Nanobody mutations at the interface with a DUF6881 protein

The target is a DUF6881 domain-containing protein from Enterobacterales, possibly one domain of a longer chain. Its binding site is made mostly of loops, with contributions from strands and a helix.

Target sequence: MKYIKVHWDHLFDDEPTELYSEIDDSRYEVRKVEVFSTGELIFSDQSTPKDISTLGELPIPSLNEINKDSQFKAIYIDADEFENVWIKAIKK

Starting nanobody (VHH) sequence: QLQLVESGGGLVQAGGSLRLSCTASGRLGAMGWFRQGPGKEREFVASINLNGDKTYYADSVKGRFTISRDNAKNTLYLQMNSLKSEDTAVYYCAKANPTYSYGNLYNIEAYHVWGKGTRVTVSS

All structures and outcomes here are computed, and none has been checked by experiment. Numbering is sequential along each chain and follows no antibody scheme. Every mutation is in the nanobody, and each mutant is compared with the parent sequence, meaning the best design so far.

1. What does D53G+Y102E+G103Y do? Asp53 lies near the like charge of target Asp69, Tyr102 packs against target Val6, Leu19, Ile60, Ile66 and Phe72, and Gly103 grazes target Pro61 and Glu65. Result: Predicted affinity is much lower. No reliable pose emerges. Putting a charge into a hydrophobic patch is a plausible cause, but the three mutations cannot be separated.

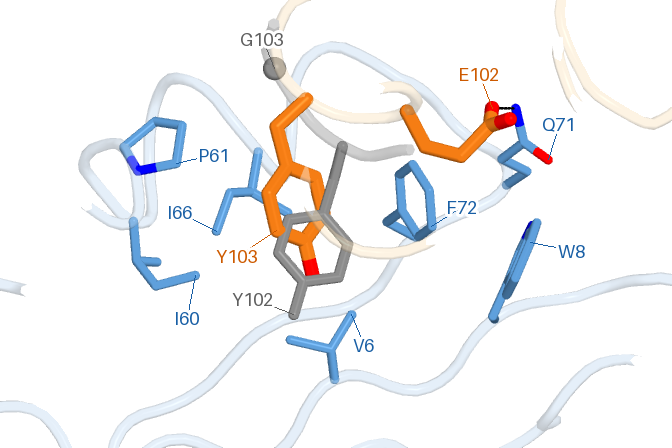
Y102E and G103Y near target Val6, Ile60, Pro61, Ile66 and Phe72, with old side chains gray, new ones orange and target residues blue. The close-ups each come from a single predicted structure, whose polar contacts are dashed; some don't hold up in repeat predictions, and the text doesn't count them.

2. Arg27 rests on target Phe12 and forms a salt bridge with target Asp14. How does R27T fare? Result: It is predicted to be neutral and is not kept. Thr27 packs against target Phe12 and Glu15 and hydrogen-bonds to Asp14, which may offset the lost salt bridge. Elsewhere in the nanobody, Lys95 and Asn97 gain polar contacts while Asn49 and Asn51 lose some.

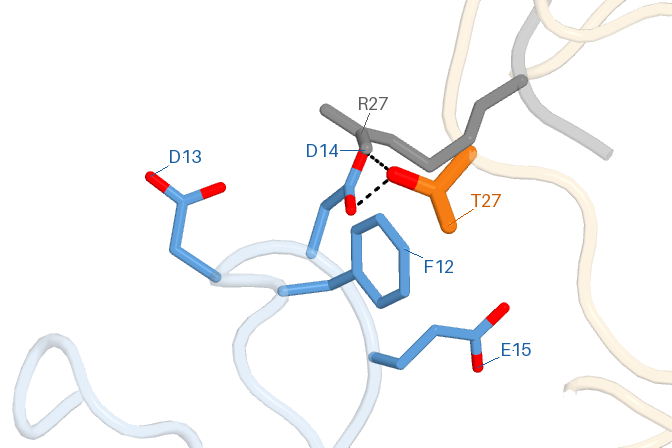
R27T beside target Phe12, Asp14 and Glu15.

3. What follows from R27L+Y100W+Y102H? Arg27 pairs with target Asp14, Tyr102 occupies the hydrophobic patch, and Tyr100 lies along target Gly56 to Leu58, hydrogen-bonding to the backbone of Glu57 and Leu58. Result: Computed binding goes down sharply. The model cannot place the mutant with confidence. Three contact points change together, so none can be singled out.

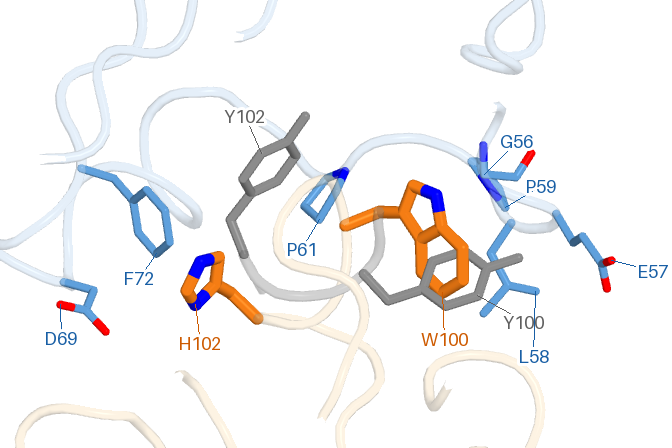
Y100W and Y102H with target Gly56, Glu57, Leu58 and Phe72.

4. Gly103 makes only glancing contact with target Pro61 and Glu65. What is the effect of G103W? Result: The mutation is disfavored by the calculation. The bound position is uncertain. The indole may be too bulky, or the nanobody loop may need glycine's flexibility.

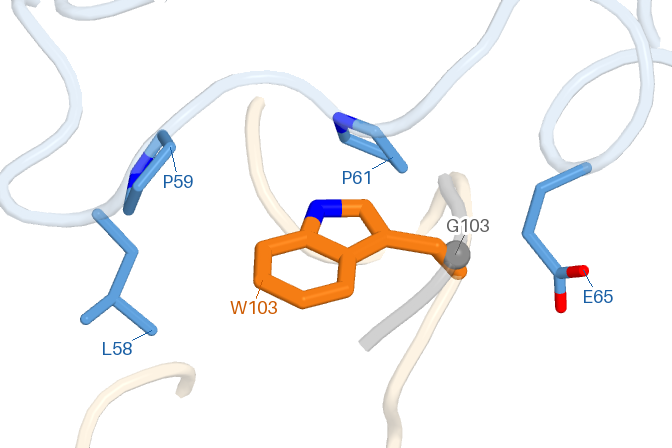
G103W near target Pro59, Pro61 and Glu65.

5. How does K54N+N104F+N107R compare? Nanobody Lys54 lies against target Asp69, Asn104 brushes target Pro59 and Pro61, and Asn107 just reaches target Leu58. Result: This mutant is expected to be a weaker binder. It has no dependable pose. Removing a positive charge beside target Asp69 could contribute, though that change is not isolated.

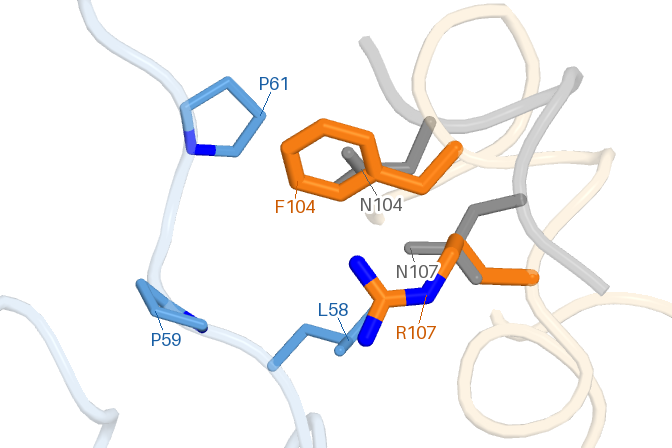
N104F and N107R with target Leu58, Pro59 and Pro61.

6. Thr99 contacts target Thr54, Ser101 lightly touches target Trp8 and Phe72, and Glu109 leans on target Leu58. What happens with T99M+S101Y+E109L? Result: Predicted affinity is lower. The complex is too uncertain to interpret, although crowding by the larger side chains at 99 and 101 is possible.

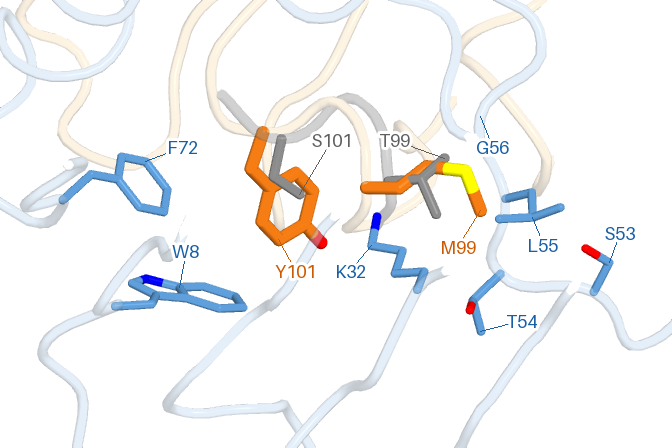
T99M and S101Y among target Trp8, Lys32, Thr54 and Phe72.

7. What does R27Y do in place of the arginine contacting target Phe12 and Asp14? Result: It is predicted to be deleterious. No trustworthy pose is found. Tyrosine cannot form the salt bridge and may be too large to make threonine's compensating hydrogen bonds.

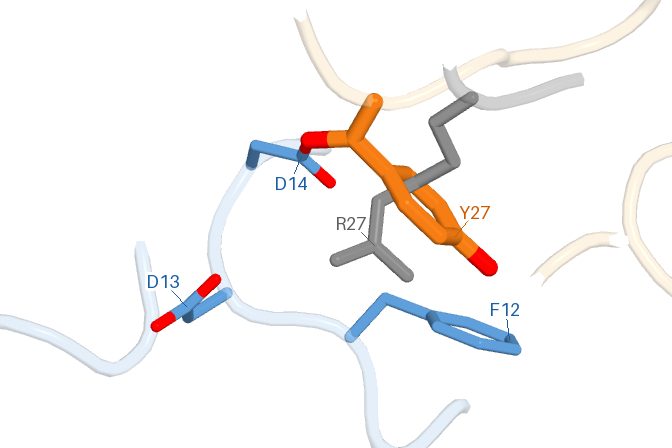
R27Y beside target Phe12, Asp13 and Asp14.

8. How does T99S+Y100W+N104S fare? Thr99 touches target Thr54, Tyr100 bonds to the backbone of target Glu57 and Leu58, and Asn104 skims target Pro59 and Pro61. Result: Computed binding goes down. The new contacts cannot be assigned. Both mutants containing Trp100 do poorly, which casts suspicion on it, but both carry other mutations.

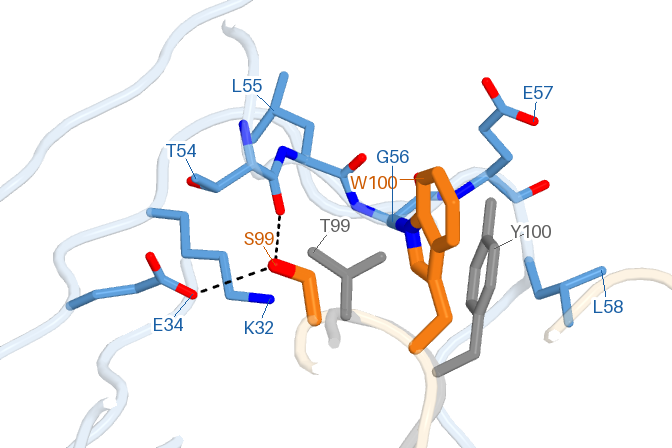
Y100W and T99S near target Lys32, Thr54, Glu57 and Leu58.

9. What if G103M puts a flexible side chain where glycine grazes target Pro61 and Glu65? Result: The calculation disfavors it. Again the pose is unresolved. Since methionine and tryptophan each do harm alone, this position probably depends on glycine's small size or backbone freedom.

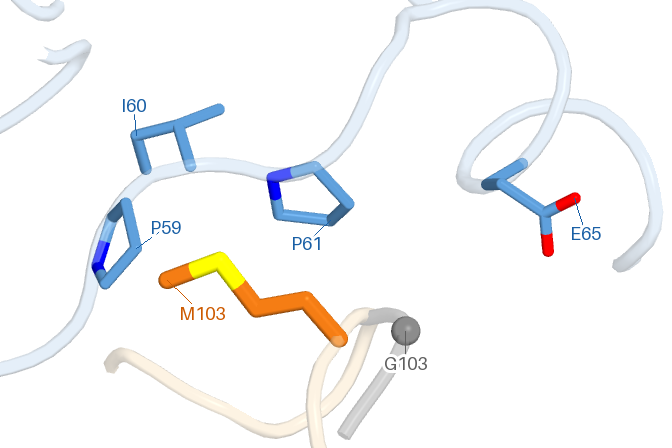
G103M near target Ile60, Pro61 and Glu65.

10. Asn107 sits at the edge of target Leu58. What comes of N107I? Result: A weaker binder is expected. The model offers no firm placement, so contacts do not explain why a hydrophobic residue does poorly beside this leucine.

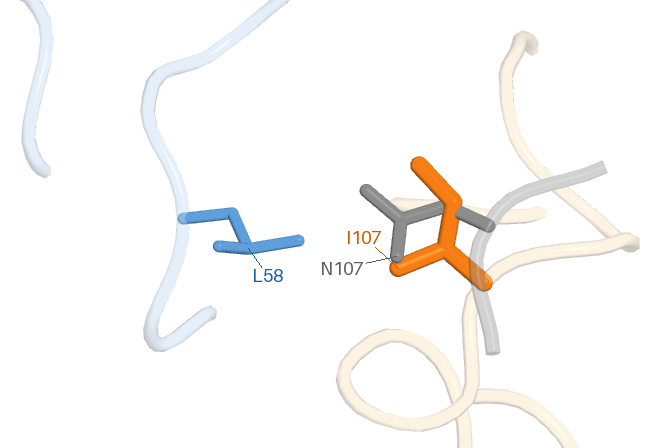
N107I beside target Leu58.

11. Asn49 hydrogen-bonds to target Asp69 and rests against target Gln71. What does N49K do? Result: Predicted affinity is higher, and this mutant becomes the parent sequence. Lys49 forms a salt bridge with Asp69, a likely source of the gain. Elsewhere, nanobody Lys95 pairs with target Glu15, Asn97 bonds to the backbone of target Thr54, and Pro98 meets target Pro16. Nanobody Asn51 loses its bond to the backbone of target Asp9, and Tyr100 its packing against target Glu57.

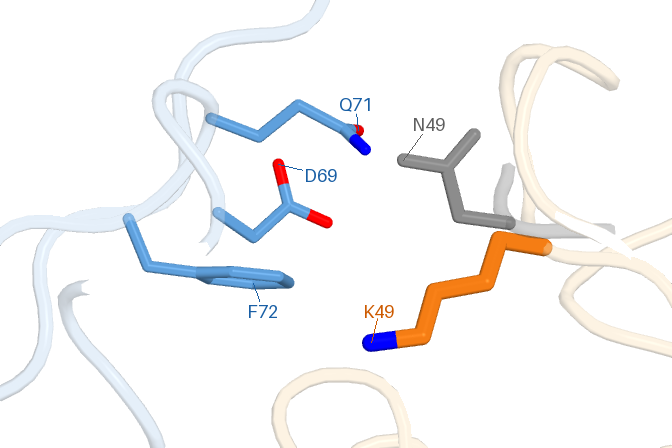
N49K with target Asp69, Gln71 and Phe72.

12. Tyr102 now nestles among target Val6, Leu19, Ile66 and Phe72. What is the effect of Y102R? Result: It is predicted to be strongly deleterious. No convincing complex forms in the model. The hydrophobic patch probably suits an aromatic ring far better than a charge, consistent with the earlier mutants carrying the more polar glutamate or histidine here.

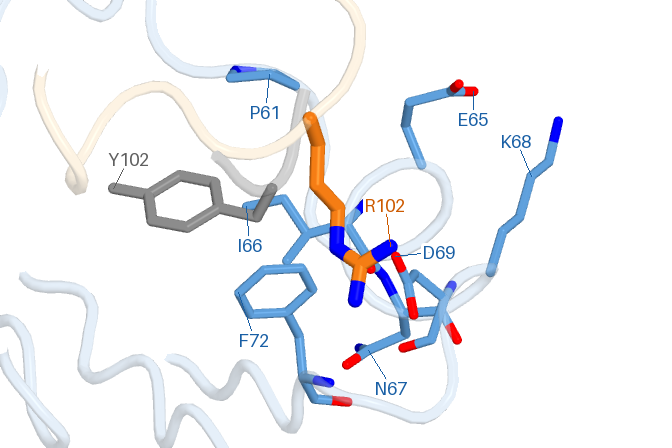
Y102R laid onto the parent's pose, near target Pro61, Ile66, Asp69 and Phe72.

13. How does R27T+T99S+N107Y compare? In the current parent sequence, Arg27 contacts target Phe12 and Asp14, Thr99 hydrogen-bonds to target Glu29 and Lys32, and Asn107 lies against target Leu58. Result: Computed binding goes up, and all three mutations are carried forward. Thr27 hydrogen-bonds to target Asp14 through both side chain and backbone, and packs against target Phe12 and Glu15. Ser99 and Tyr107 keep their predecessors' partners. R27T alone is neutral in the starting design, so the credit cannot be assigned to one mutation.

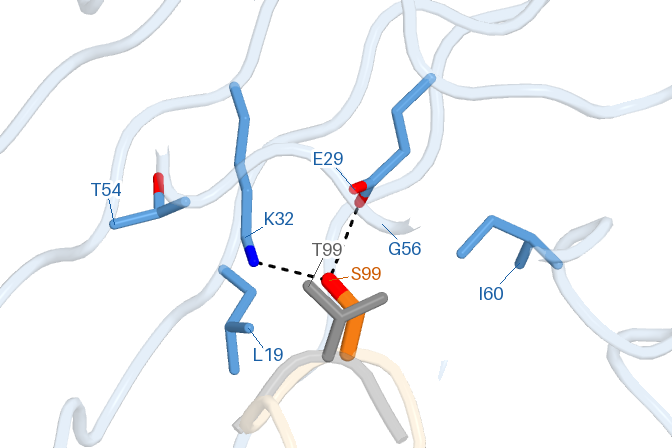
T99S near target Glu29, Lys32 and Thr54.

14. Tyr100 packs against target Gly56 and Leu58 and bonds to the backbone of target Glu57 and Leu58. What happens with Y100F? Result: Predicted affinity is lower. Phe100 keeps the packing and also reaches target Ile60, but without the hydroxyl it loses the hydrogen bonds. Those bonds seem to matter more than added nonpolar contact.

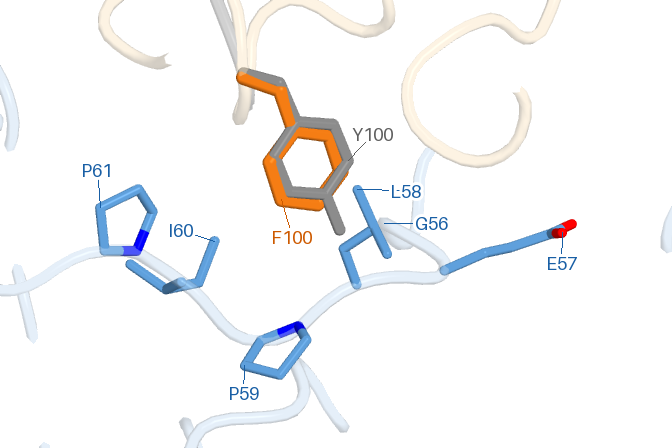
Y100F along target Gly56, Glu57, Leu58 and Ile60.

15. What follows from P98A+S99T+S101T? Pro98 rests on target Pro16, Ser99 bonds to target Glu29 and Lys32, and Ser101 contacts target Trp8 and Phe72. Result: The mutant is strongly disfavored by the calculation. Ala98 and Thr99 keep those contacts, and Thr99 adds packing against target Glu29 and Ile60. However, Thr101 loses target Phe72, Tyr102 loses target Pro61, and nanobody Asp53 approaches the like charge of target Asp69. These modest shifts do not fully explain the drop. Losing proline while adding two branched residues may strain the loop.

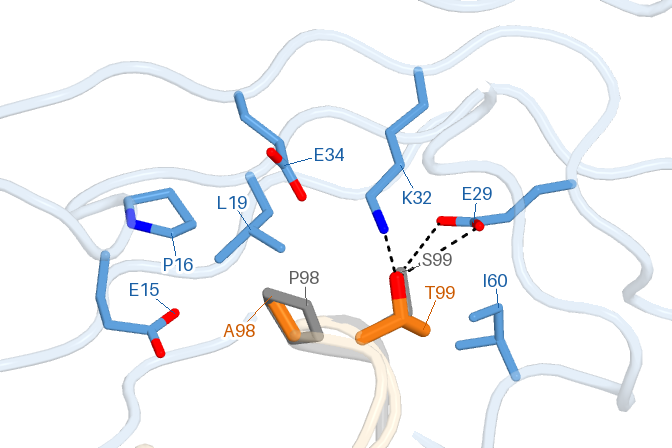
S99T and P98A with target Pro16, Glu29, Lys32 and Ile60.

16. What does Y100D do in place of the tyrosine that lies on target Gly56 and Leu58 and bonds to the backbone of Glu57 and Leu58? Result: This mutant is expected to be a much stronger binder, and it becomes the parent sequence. Asp100 preserves both the packing and the hydrogen bonds. Nanobody Tyr102 gains contact with target Ile60, while Ser101 loses target Trp8 and Glu109 loses target Leu58. A carboxylate is a good acceptor for backbone NH groups, and the shorter side chain may let the loop seat better.

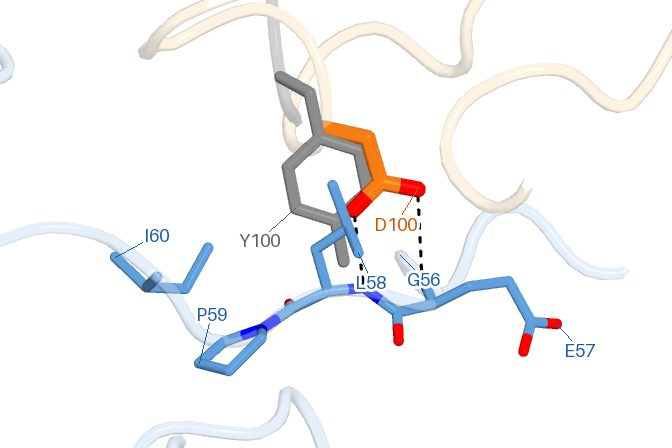
Y100D along target Gly56, Glu57, Leu58 and Ile60.

The best design overall carries R27T+N49K+T99S+Y100D+N107Y. Its predicted affinity is much higher than that of the starting design, and its interface is modelled with confidence.

Final sequence: QLQLVESGGGLVQAGGSLRLSCTASGTLGAMGWFRQGPGKEREFVASIKLNGDKTYYADSVKGRFTISRDNAKNTLYLQMNSLKSEDTAVYYCAKANPSDSYGNLYYIEAYHVWGKGTRVTVSS

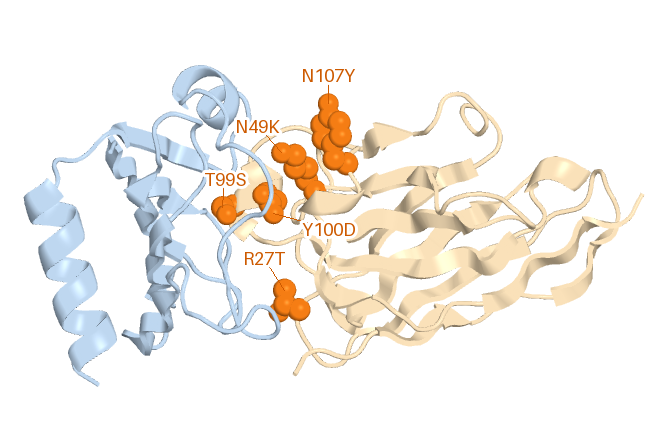
The final complex, with the target pale blue, the nanobody pale orange and side chains that differ from the start as orange spheres.

Against this target, the predictions favor a hydrophobic anchor supported by well-matched polar contacts. The anchor is nanobody Tyr102, whose ring sits among target Val6, Ile60, Pro61, Ile66 and Phe72. Position 100 favors a side chain that hydrogen-bonds to the backbone of target Glu57 and Leu58, with aspartate the best of those tried. Position 49 favors a lysine opposite target Asp69.

Small hydroxyl residues fit at 27, facing target Asp14, and at 99, facing target Glu29 and Lys32, while Tyr107 covers target Leu58. These three show a predicted benefit only as a group. Nanobody Leu50 and Pro98 add packing around target Trp8, and Lys95 pairs with target Glu15, though none is tested alone.

The predictions argue against putting a charge at 102, removing the hydrogen bonds at 100, enlarging Gly103, placing tyrosine at 27 or isoleucine at 107, and combining alanine at 98 with threonines at 99 and 101.